The target is a THAP4-like heme-binding beta-barrel domain-containing protein from Psychromonas.

Target sequence: MKAIDETNYGPLSDLIGTWEGNRGEDIAPEPSGTEVNSYYETIEFKGLGETENAESQLLSVIVYSQEVRRNSSGKLIHHETGYWLWEQGSDTVMHSLTIPRGMCVLAAGGFEKTASSATLNVEASIDEQDWQIIQSPFMVKKAKLSAYSQQVNISKDQLSYTQTMLLDIYGKSFEHTDKNVLTRTD

Starting minibinder sequence: GSMSLEEFQDRAEALMKKGDEQGGATPEDIQAMKDLLAQFKPKDDEMELWLILRDAFQQIIAEAEAELAQ

Predicted structure:
Amino acid sequence: MKAIDETNYGPLSDLIGTWEGNRGEDIAPEPSGTEVNSYYETIEFKGLGETENAESQLLSVIVYSQEVRRNSSGKLIHHETGYWLWEQGSDTVMHSLTIPRGMCVLAAGGFEKTASSATLNVEASIDEQDWQIIQSPFMVKKAKLSAYSQQVNISKDQLSYTQTMLLDIYGKSFEHTDKNVLTRTD
Amino acid sequence: GSMSLEEFQDRAEALMKKGDEQGGATPEDIQAMKDLLAQFKPKDDEMELWLILRDAFQQIIAEAEAELAQ
Repeated sequence: MKAIDETNYGPLSDLIGTWEGNRGEDIAPEPSGTEVNSYYETIEFKGLGETENAESQLLSVIVYSQEVRRNSSGKLIHHETGYWLWEQGSDTVMHSLTIPRGMCVLAAGGFEKTASSATLNVEASIDEQDWQIIQSPFMVKKAKLSAYSQQVNISKDQLSYTQTMLLDIYGKSFEHTDKNVLTRTD
Repeated sequence: GSMSLEEFQDRAEALMKKGDEQGGATPEDIQAMKDLLAQFKPKDDEMELWLILRDAFQQIIAEAEAELAQ
């Protein structure tokens, strides 16, 4: 069923729908031999209309869920859910997410929008006052996330993203990047 | 074998600490890091965290190789 949603989603509008593709990049060959792992990714975005905070802030709201599954087994490797938010009339977008490994992020940033495309950029850091990362003691001990950023590029038929994490692992700081290109399936 | 992800991480940290304490990894240390990386096999439910840990360790090995080549 398709209903006309009259909400002004601004820079977020082209997100709405279902997107699929192979996840990011294949795993590089290991030193002892070659093992190629491939993953399938599905992201679903749904427009939820508007939320009004204290009659002062009007937010356009999109909820999403992301699943990544290993092609060989069908097993769920990654699950994520959260929101994309646009404060109507502003140059600001917000992105909140929860991952069932014991972490939550509230990130924010800006966007560039043309008639046919949008680019979203958001970030959060444990060192920021507002845009923050909360994580369980286990994650702090094993792979502490200290900074998060994501760039999303959207057109009608293509969604691509680059997500970069700054992690404290092995007593040092590392940058880890995930990326993919997805196509609209609805 | 049956090395746990925690054991892998502990061994990786020990190799890095050795290199730091001696002012840089030797060729033998770099080979030990590569051998450790090749030895570990993640279970399916460890895969997401493993990919992150492997990427970080591969960066460490590459940096050590680059420093040795100077």

All structures and binding effects described here were predicted by computation, and none was measured.

The first mutant carried Q9->R in helix 1 of the binder. Q9 lay against target K142 and Y170 and hydrogen-bonded to the K142 backbone. The variant was predicted to bind about as well as the starting design, which remained the current lead. Arginine added a hydrogen bond to the backbone of target K141, but its positive charge near K142 may have cancelled the gain.

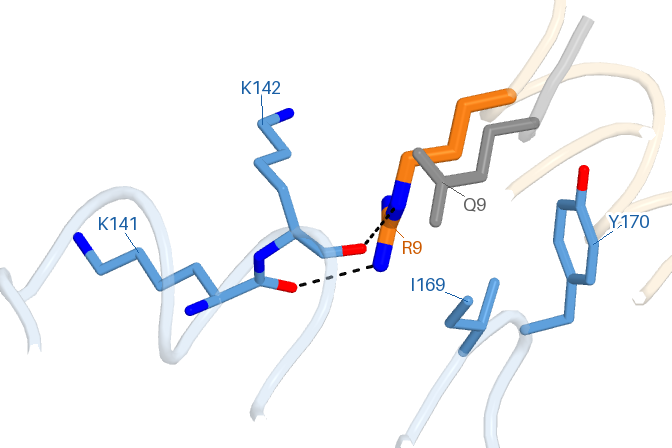
Q9->R beside target K141, K142 and Y170, with the old side chain gray, the new one orange and target residues blue. Here and below, any dashes link polar atoms that lie close in one sampled model; the text follows the consensus of the predictions, so the two can differ.

R54->P changed a helix 3 residue that only grazed target Y170. Predicted binding suffered. Proline made no lasting contact, the binder shifted, and hydrogen bonds to target H78 and from the binder's L53 backbone were lost. Proline probably distorted the helix.

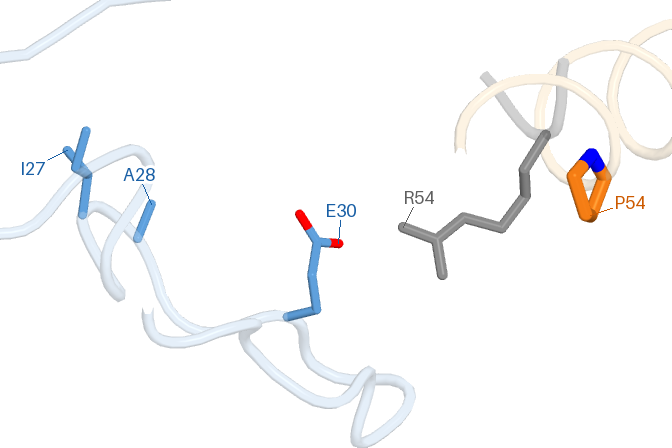
R54->P near target I27, A28 and E30.

R54->E reversed the charge of the same peripheral arginine. Modelled with the target, this mutant seemed no different as a binder. Glutamate also lacked a stable partner, suggesting that proline's cost had come from its backbone geometry.

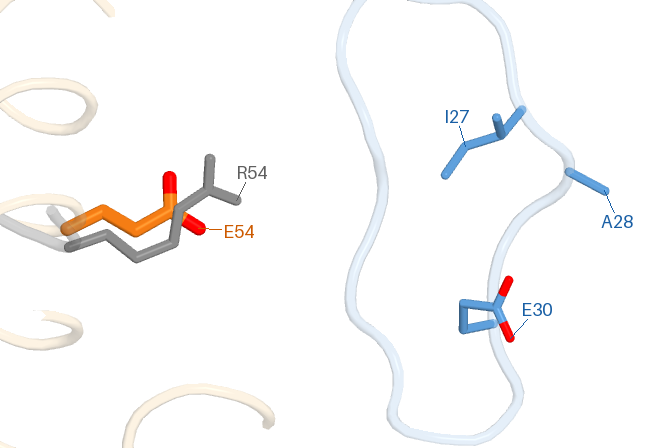
R54->E near target I27, A28 and E30.

K41->Y altered a binder loop residue with no consistent hold on the target. Computed binding resembled that of the current lead. Tyrosine reached target A28 and hydrogen-bonded to E30, but these contacts brought no evident benefit.

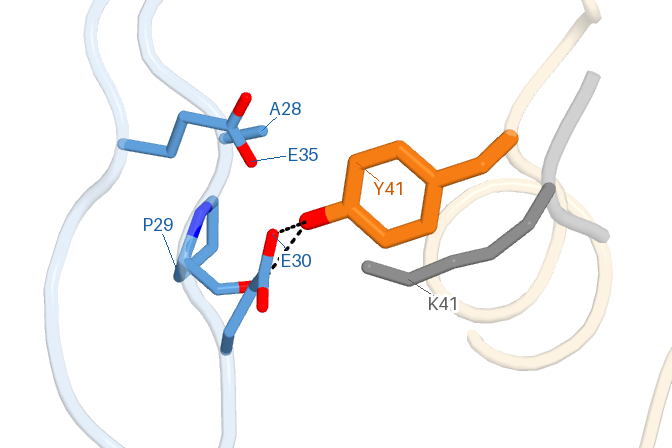
K41->Y beside target A28, P29 and E30.

The next mutant combined E48->I, L49->E and I52->S in helix 3. E48 hydrogen-bonded to target H78 and touched R101, L49 brushed target R101 and A143, and I52 rested on target H176. The variant was predicted to be a far weaker binder than the current lead. It could not be placed reliably on the target. Losing a polar anchor and two hydrophobic side chains could explain this, though no change was isolated.

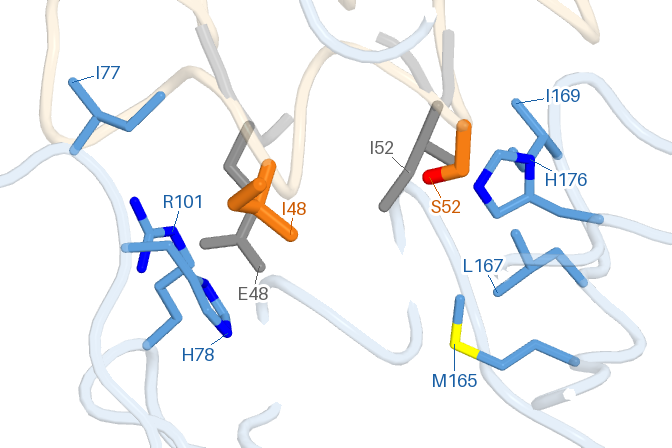
E48->I and I52->S with target H78, R101, L167 and H176.

R54->N put a small amide in place of the arginine that skimmed target Y170. Predicted binding was essentially unaffected. Asparagine found no steady partner, again suggesting that the arginine contributed little.

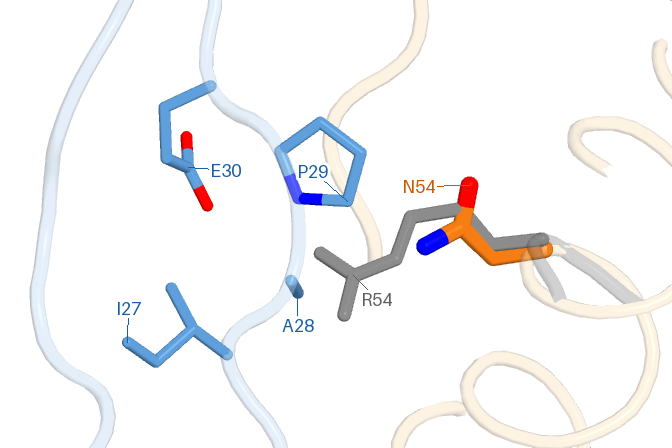
R54->N near target I27, A28, P29 and E30.

M16->S shortened a helix 1 side chain that leaned on target K172. In the modelled complex, this mutant appeared to be a stronger binder, and it became the current lead. Serine hydrogen-bonded to K172, whose charged tip plausibly suited a hydroxyl better than methionine. Elsewhere, binder I60 gained contact with that lysine, and binder K41 formed a salt bridge with target E30.

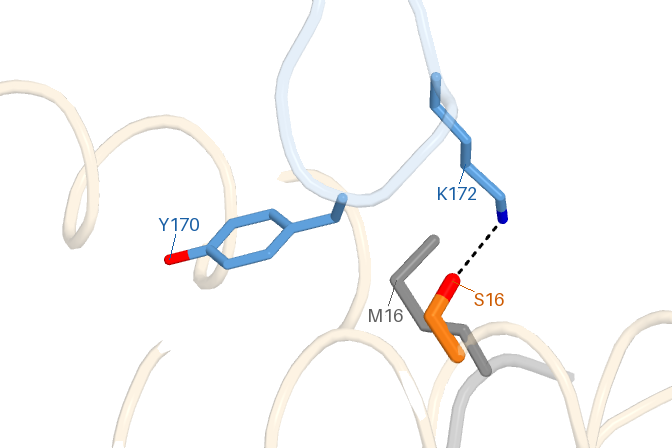
M16->S beside target Y170 and K172.

D45->E, L53->Y and A56->I came together in helix 3. D45 scarcely reached target R101, L53 sat against target I169 and Y170, and A56 against target Y170 and F174. Computed binding trailed that of the current lead. Binder E45 stayed marginal, Y53 kept a backbone hydrogen bond to target Y170 but stopped packing against it, and I56 added target L167 and I169. The larger side chains may have crowded a patch that was already filled.

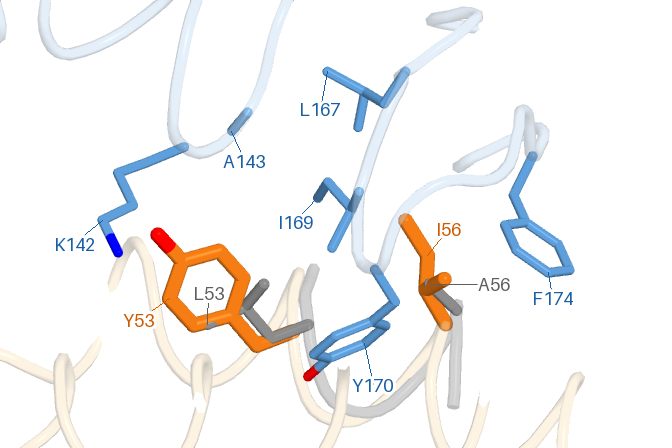
A56->I and L53->Y among target L167, I169, Y170 and F174.

I60->L reshaped a helix 3 side chain touching target Y170, K172 and F174. The variant was predicted to bind much like the current lead. Leucine lost Y170 but kept the other two, while binder S16 gained a hydrogen bond to the target Y170 backbone, perhaps an even trade.

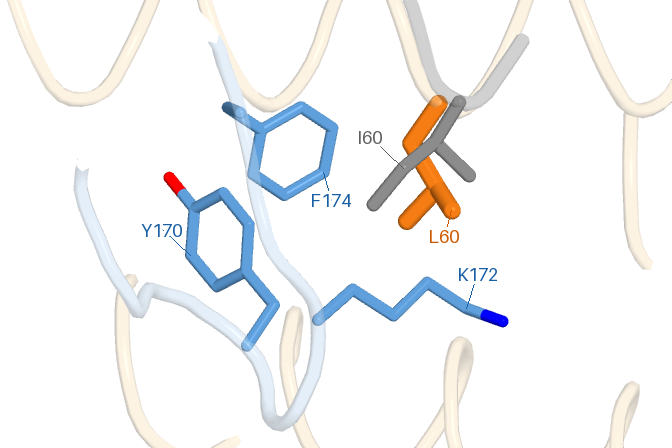
I60->L beside target Y170, K172 and F174.

L51->M changed a helix 3 residue in faint contact with target D26, Y39 and H176. Modelled binding hardly moved. Methionine settled against D26, but the binder lost hydrogen bonds to target H176 and the E175 backbone, possibly offsetting the new contact.

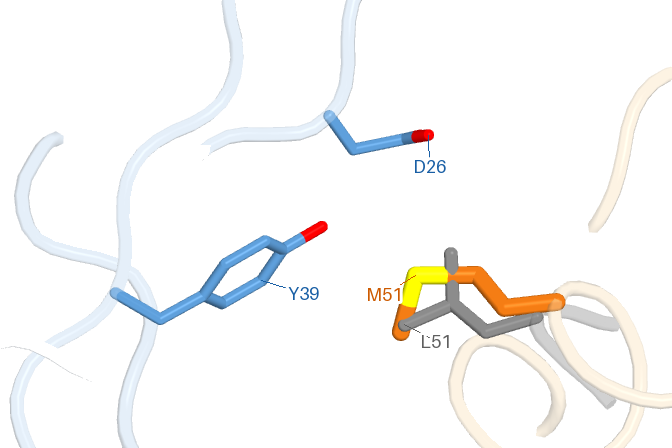
L51->M near target D26 and Y39.

Another helix 3 mutant joined E48->D, I52->L and R54->M. In the current lead, E48 hydrogen-bonded to target H78 and formed a salt bridge with R101, I52 touched target H176, and R54 now paired with target D26. Modelled in complex, the variant seemed a stronger binder, and all three changes joined S16 in the current lead. Binder D48 preserved both polar interactions, L52 reached target L167 as well as H176, and M54 exchanged the salt bridge for packing against target I27 and A28. Broader hydrophobic contact around an intact acidic anchor was a likely reason, although the credit could not be divided.

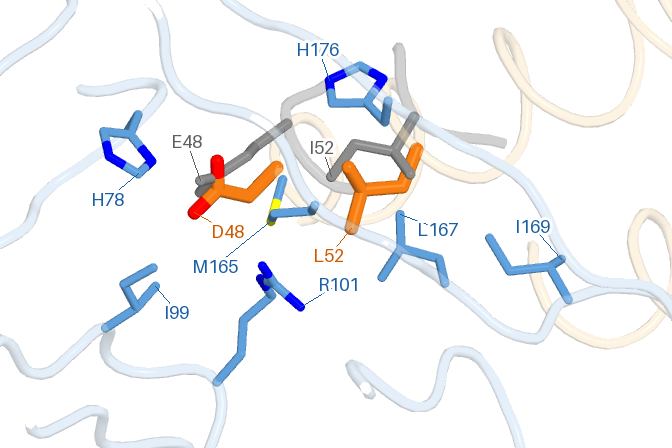
E48->D and I52->L among target H78, R101, L167 and H176.

E6->Y, L49->W and I60->Q followed. E6, in helix 1, formed a salt bridge with target K142, L49 lightly touched target R101, M139 and A143, and I60 lay on target Y170 and F174. Predicted binding fell far behind that of the current lead. Tyrosine met target F138 instead, tryptophan pressed against target R101, M139, K142 and A143, and glutamine left the aromatic rings for target K172. The added bulk apparently could not repay the lost charge pair and packing, and may itself have been a burden.

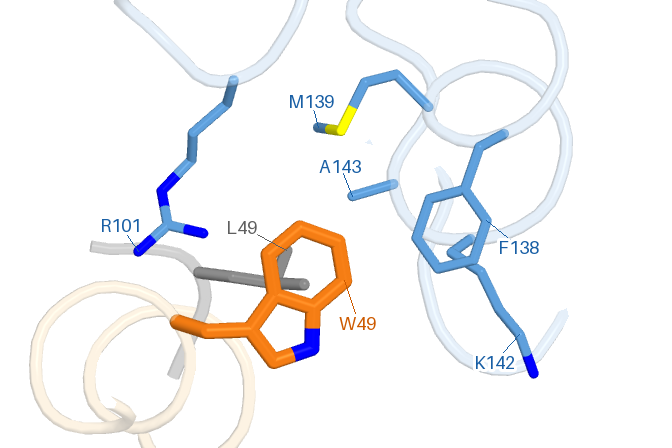
L49->W among target R101, M139, K142 and A143.

F8->Y and S16->R in helix 1 were tried with F57->Q in helix 3. F8 grazed target Y170, F57 rested on it, and S16 hydrogen-bonded to target K172. This mutant was computed to be on a par with the current lead in binding. All three new side chains touched Y170, with tyrosine hydrogen-bonding to it and arginine to its backbone. Target K172 switched its salt bridge from binder D20 to E63, so gains and losses may have balanced.

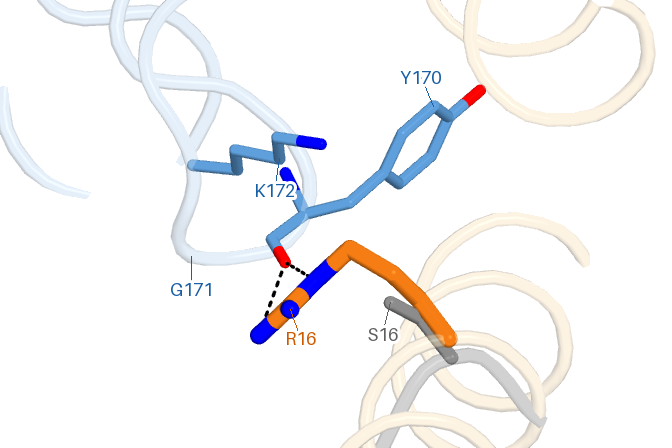
S16->R beside target Y170, G171 and K172.

The next mutant carried E13->F, K41->L and A56->M. E13, in helix 1, lay against target Y170, K41 had no steady partner, and A56 nestled among target I169, Y170 and F174. Predicted binding suffered severely. No dependable binding arrangement emerged, so contacts could not explain the result. Crowding at binder position 56 would fit the earlier mutant with isoleucine there, but neither change was tested alone.

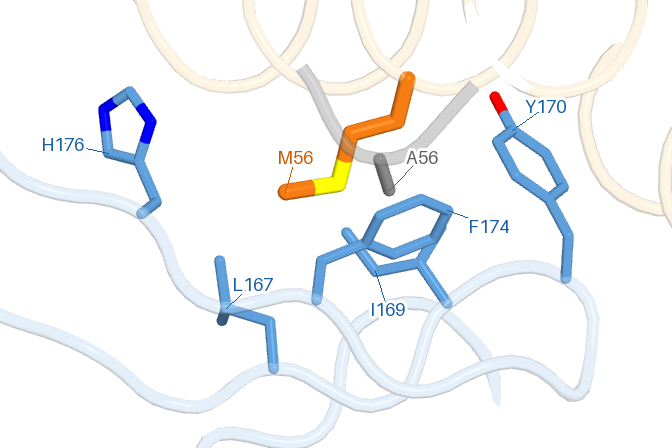
A56->M with target I169, Y170 and F174.

E13->G, K41->H and D44->L were then combined. E13 touched target Y170, K41 remained unengaged, and D44, in helix 3, formed a salt bridge with target R70 while contacting K75 and I77. In the model, this variant appeared to be a much weaker binder. Glycine scarcely reached Y170, histidine found no partner, and leucine touched R70 without pairing with its charge. Both the lost salt bridge and glycine's tendency to loosen helices could have contributed.

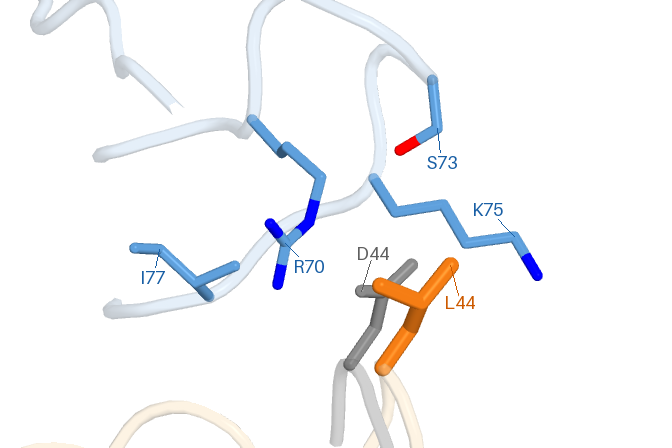
D44->L near target R70, K75 and I77.

D48->S, D55->A and I60->V trimmed three helix 3 side chains. D48 engaged target H78 and R101, D55 hydrogen-bonded to target H176, and I60 covered target Y170 and F174. Computed binding lagged far behind that of the current lead. Serine made only a hydrogen bond to R101, alanine touched F174 instead of H176, and valine met only target K172. Weakening several attachment points along one helix probably caused the drop.

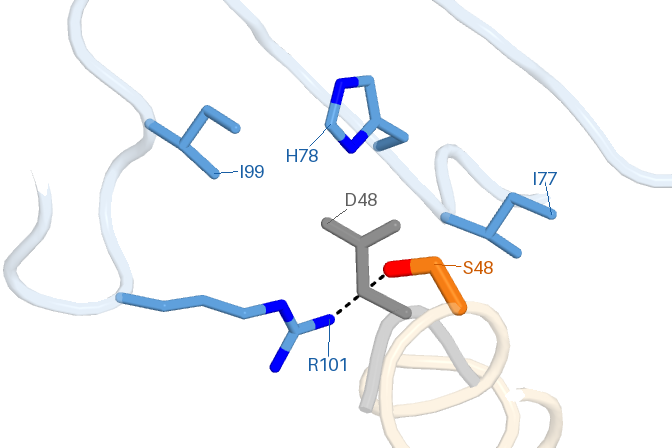
D48->S beside target I77, H78 and R101.

K41->R kept the positive charge on a binder loop residue that had no stable target contact. The variant was predicted to bind about as well as the current lead and was not kept. Arginine likewise stayed unengaged, which probably explained the lack of effect.

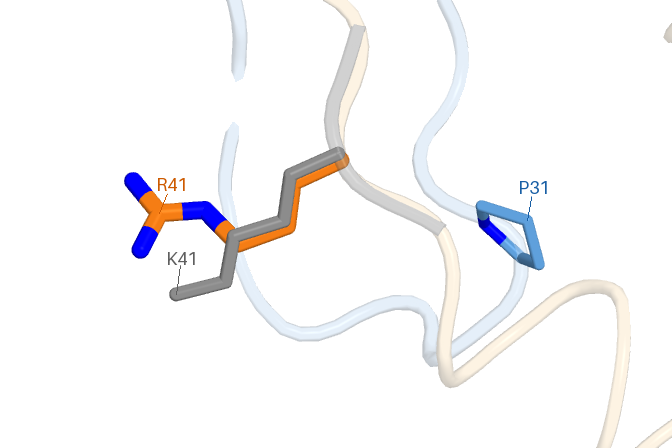
K41->R near target P31.

The best design overall therefore carried M16->S, E48->D, I52->L and R54->M, and was predicted to bind far better than the starting design.

Final sequence: GSMSLEEFQDRAEALSKKGDEQGGATPEDIQAMKDLLAQFKPKDDEMDLWLLLMDAFQQIIAEAEAELAQ

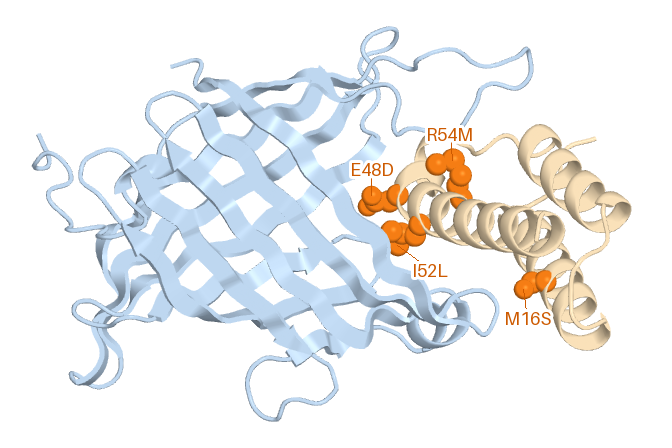
The final complex, with the target pale blue, the binder pale orange and the side chains from M16->S, E48->D, I52->L and R54->M as orange spheres.

Taken together, the predictions favored a binder whose helix 3 covered target L167, I169, Y170 and F174 with hydrophobic side chains: leucines at 52 and 53, a small alanine at 56, and isoleucine or leucine at 60. Acidic residues anchored this helix, with D44 facing target R70, D48 facing target H78 and R101, and D55 facing target H176. In helix 1, the favored design paired E6 with target K142, and S16 and D20 with target K172. Serine at 16 was the only change to improve predicted binding on its own.

Binder positions 9, 41, 51 and 54 tolerated substitution, although proline at 54 was disfavored. The predictions also argued against stripping the acidic anchors or adding bulk at 49, 53 and 56, with the caution that these lessons came from mutants carrying several changes at once.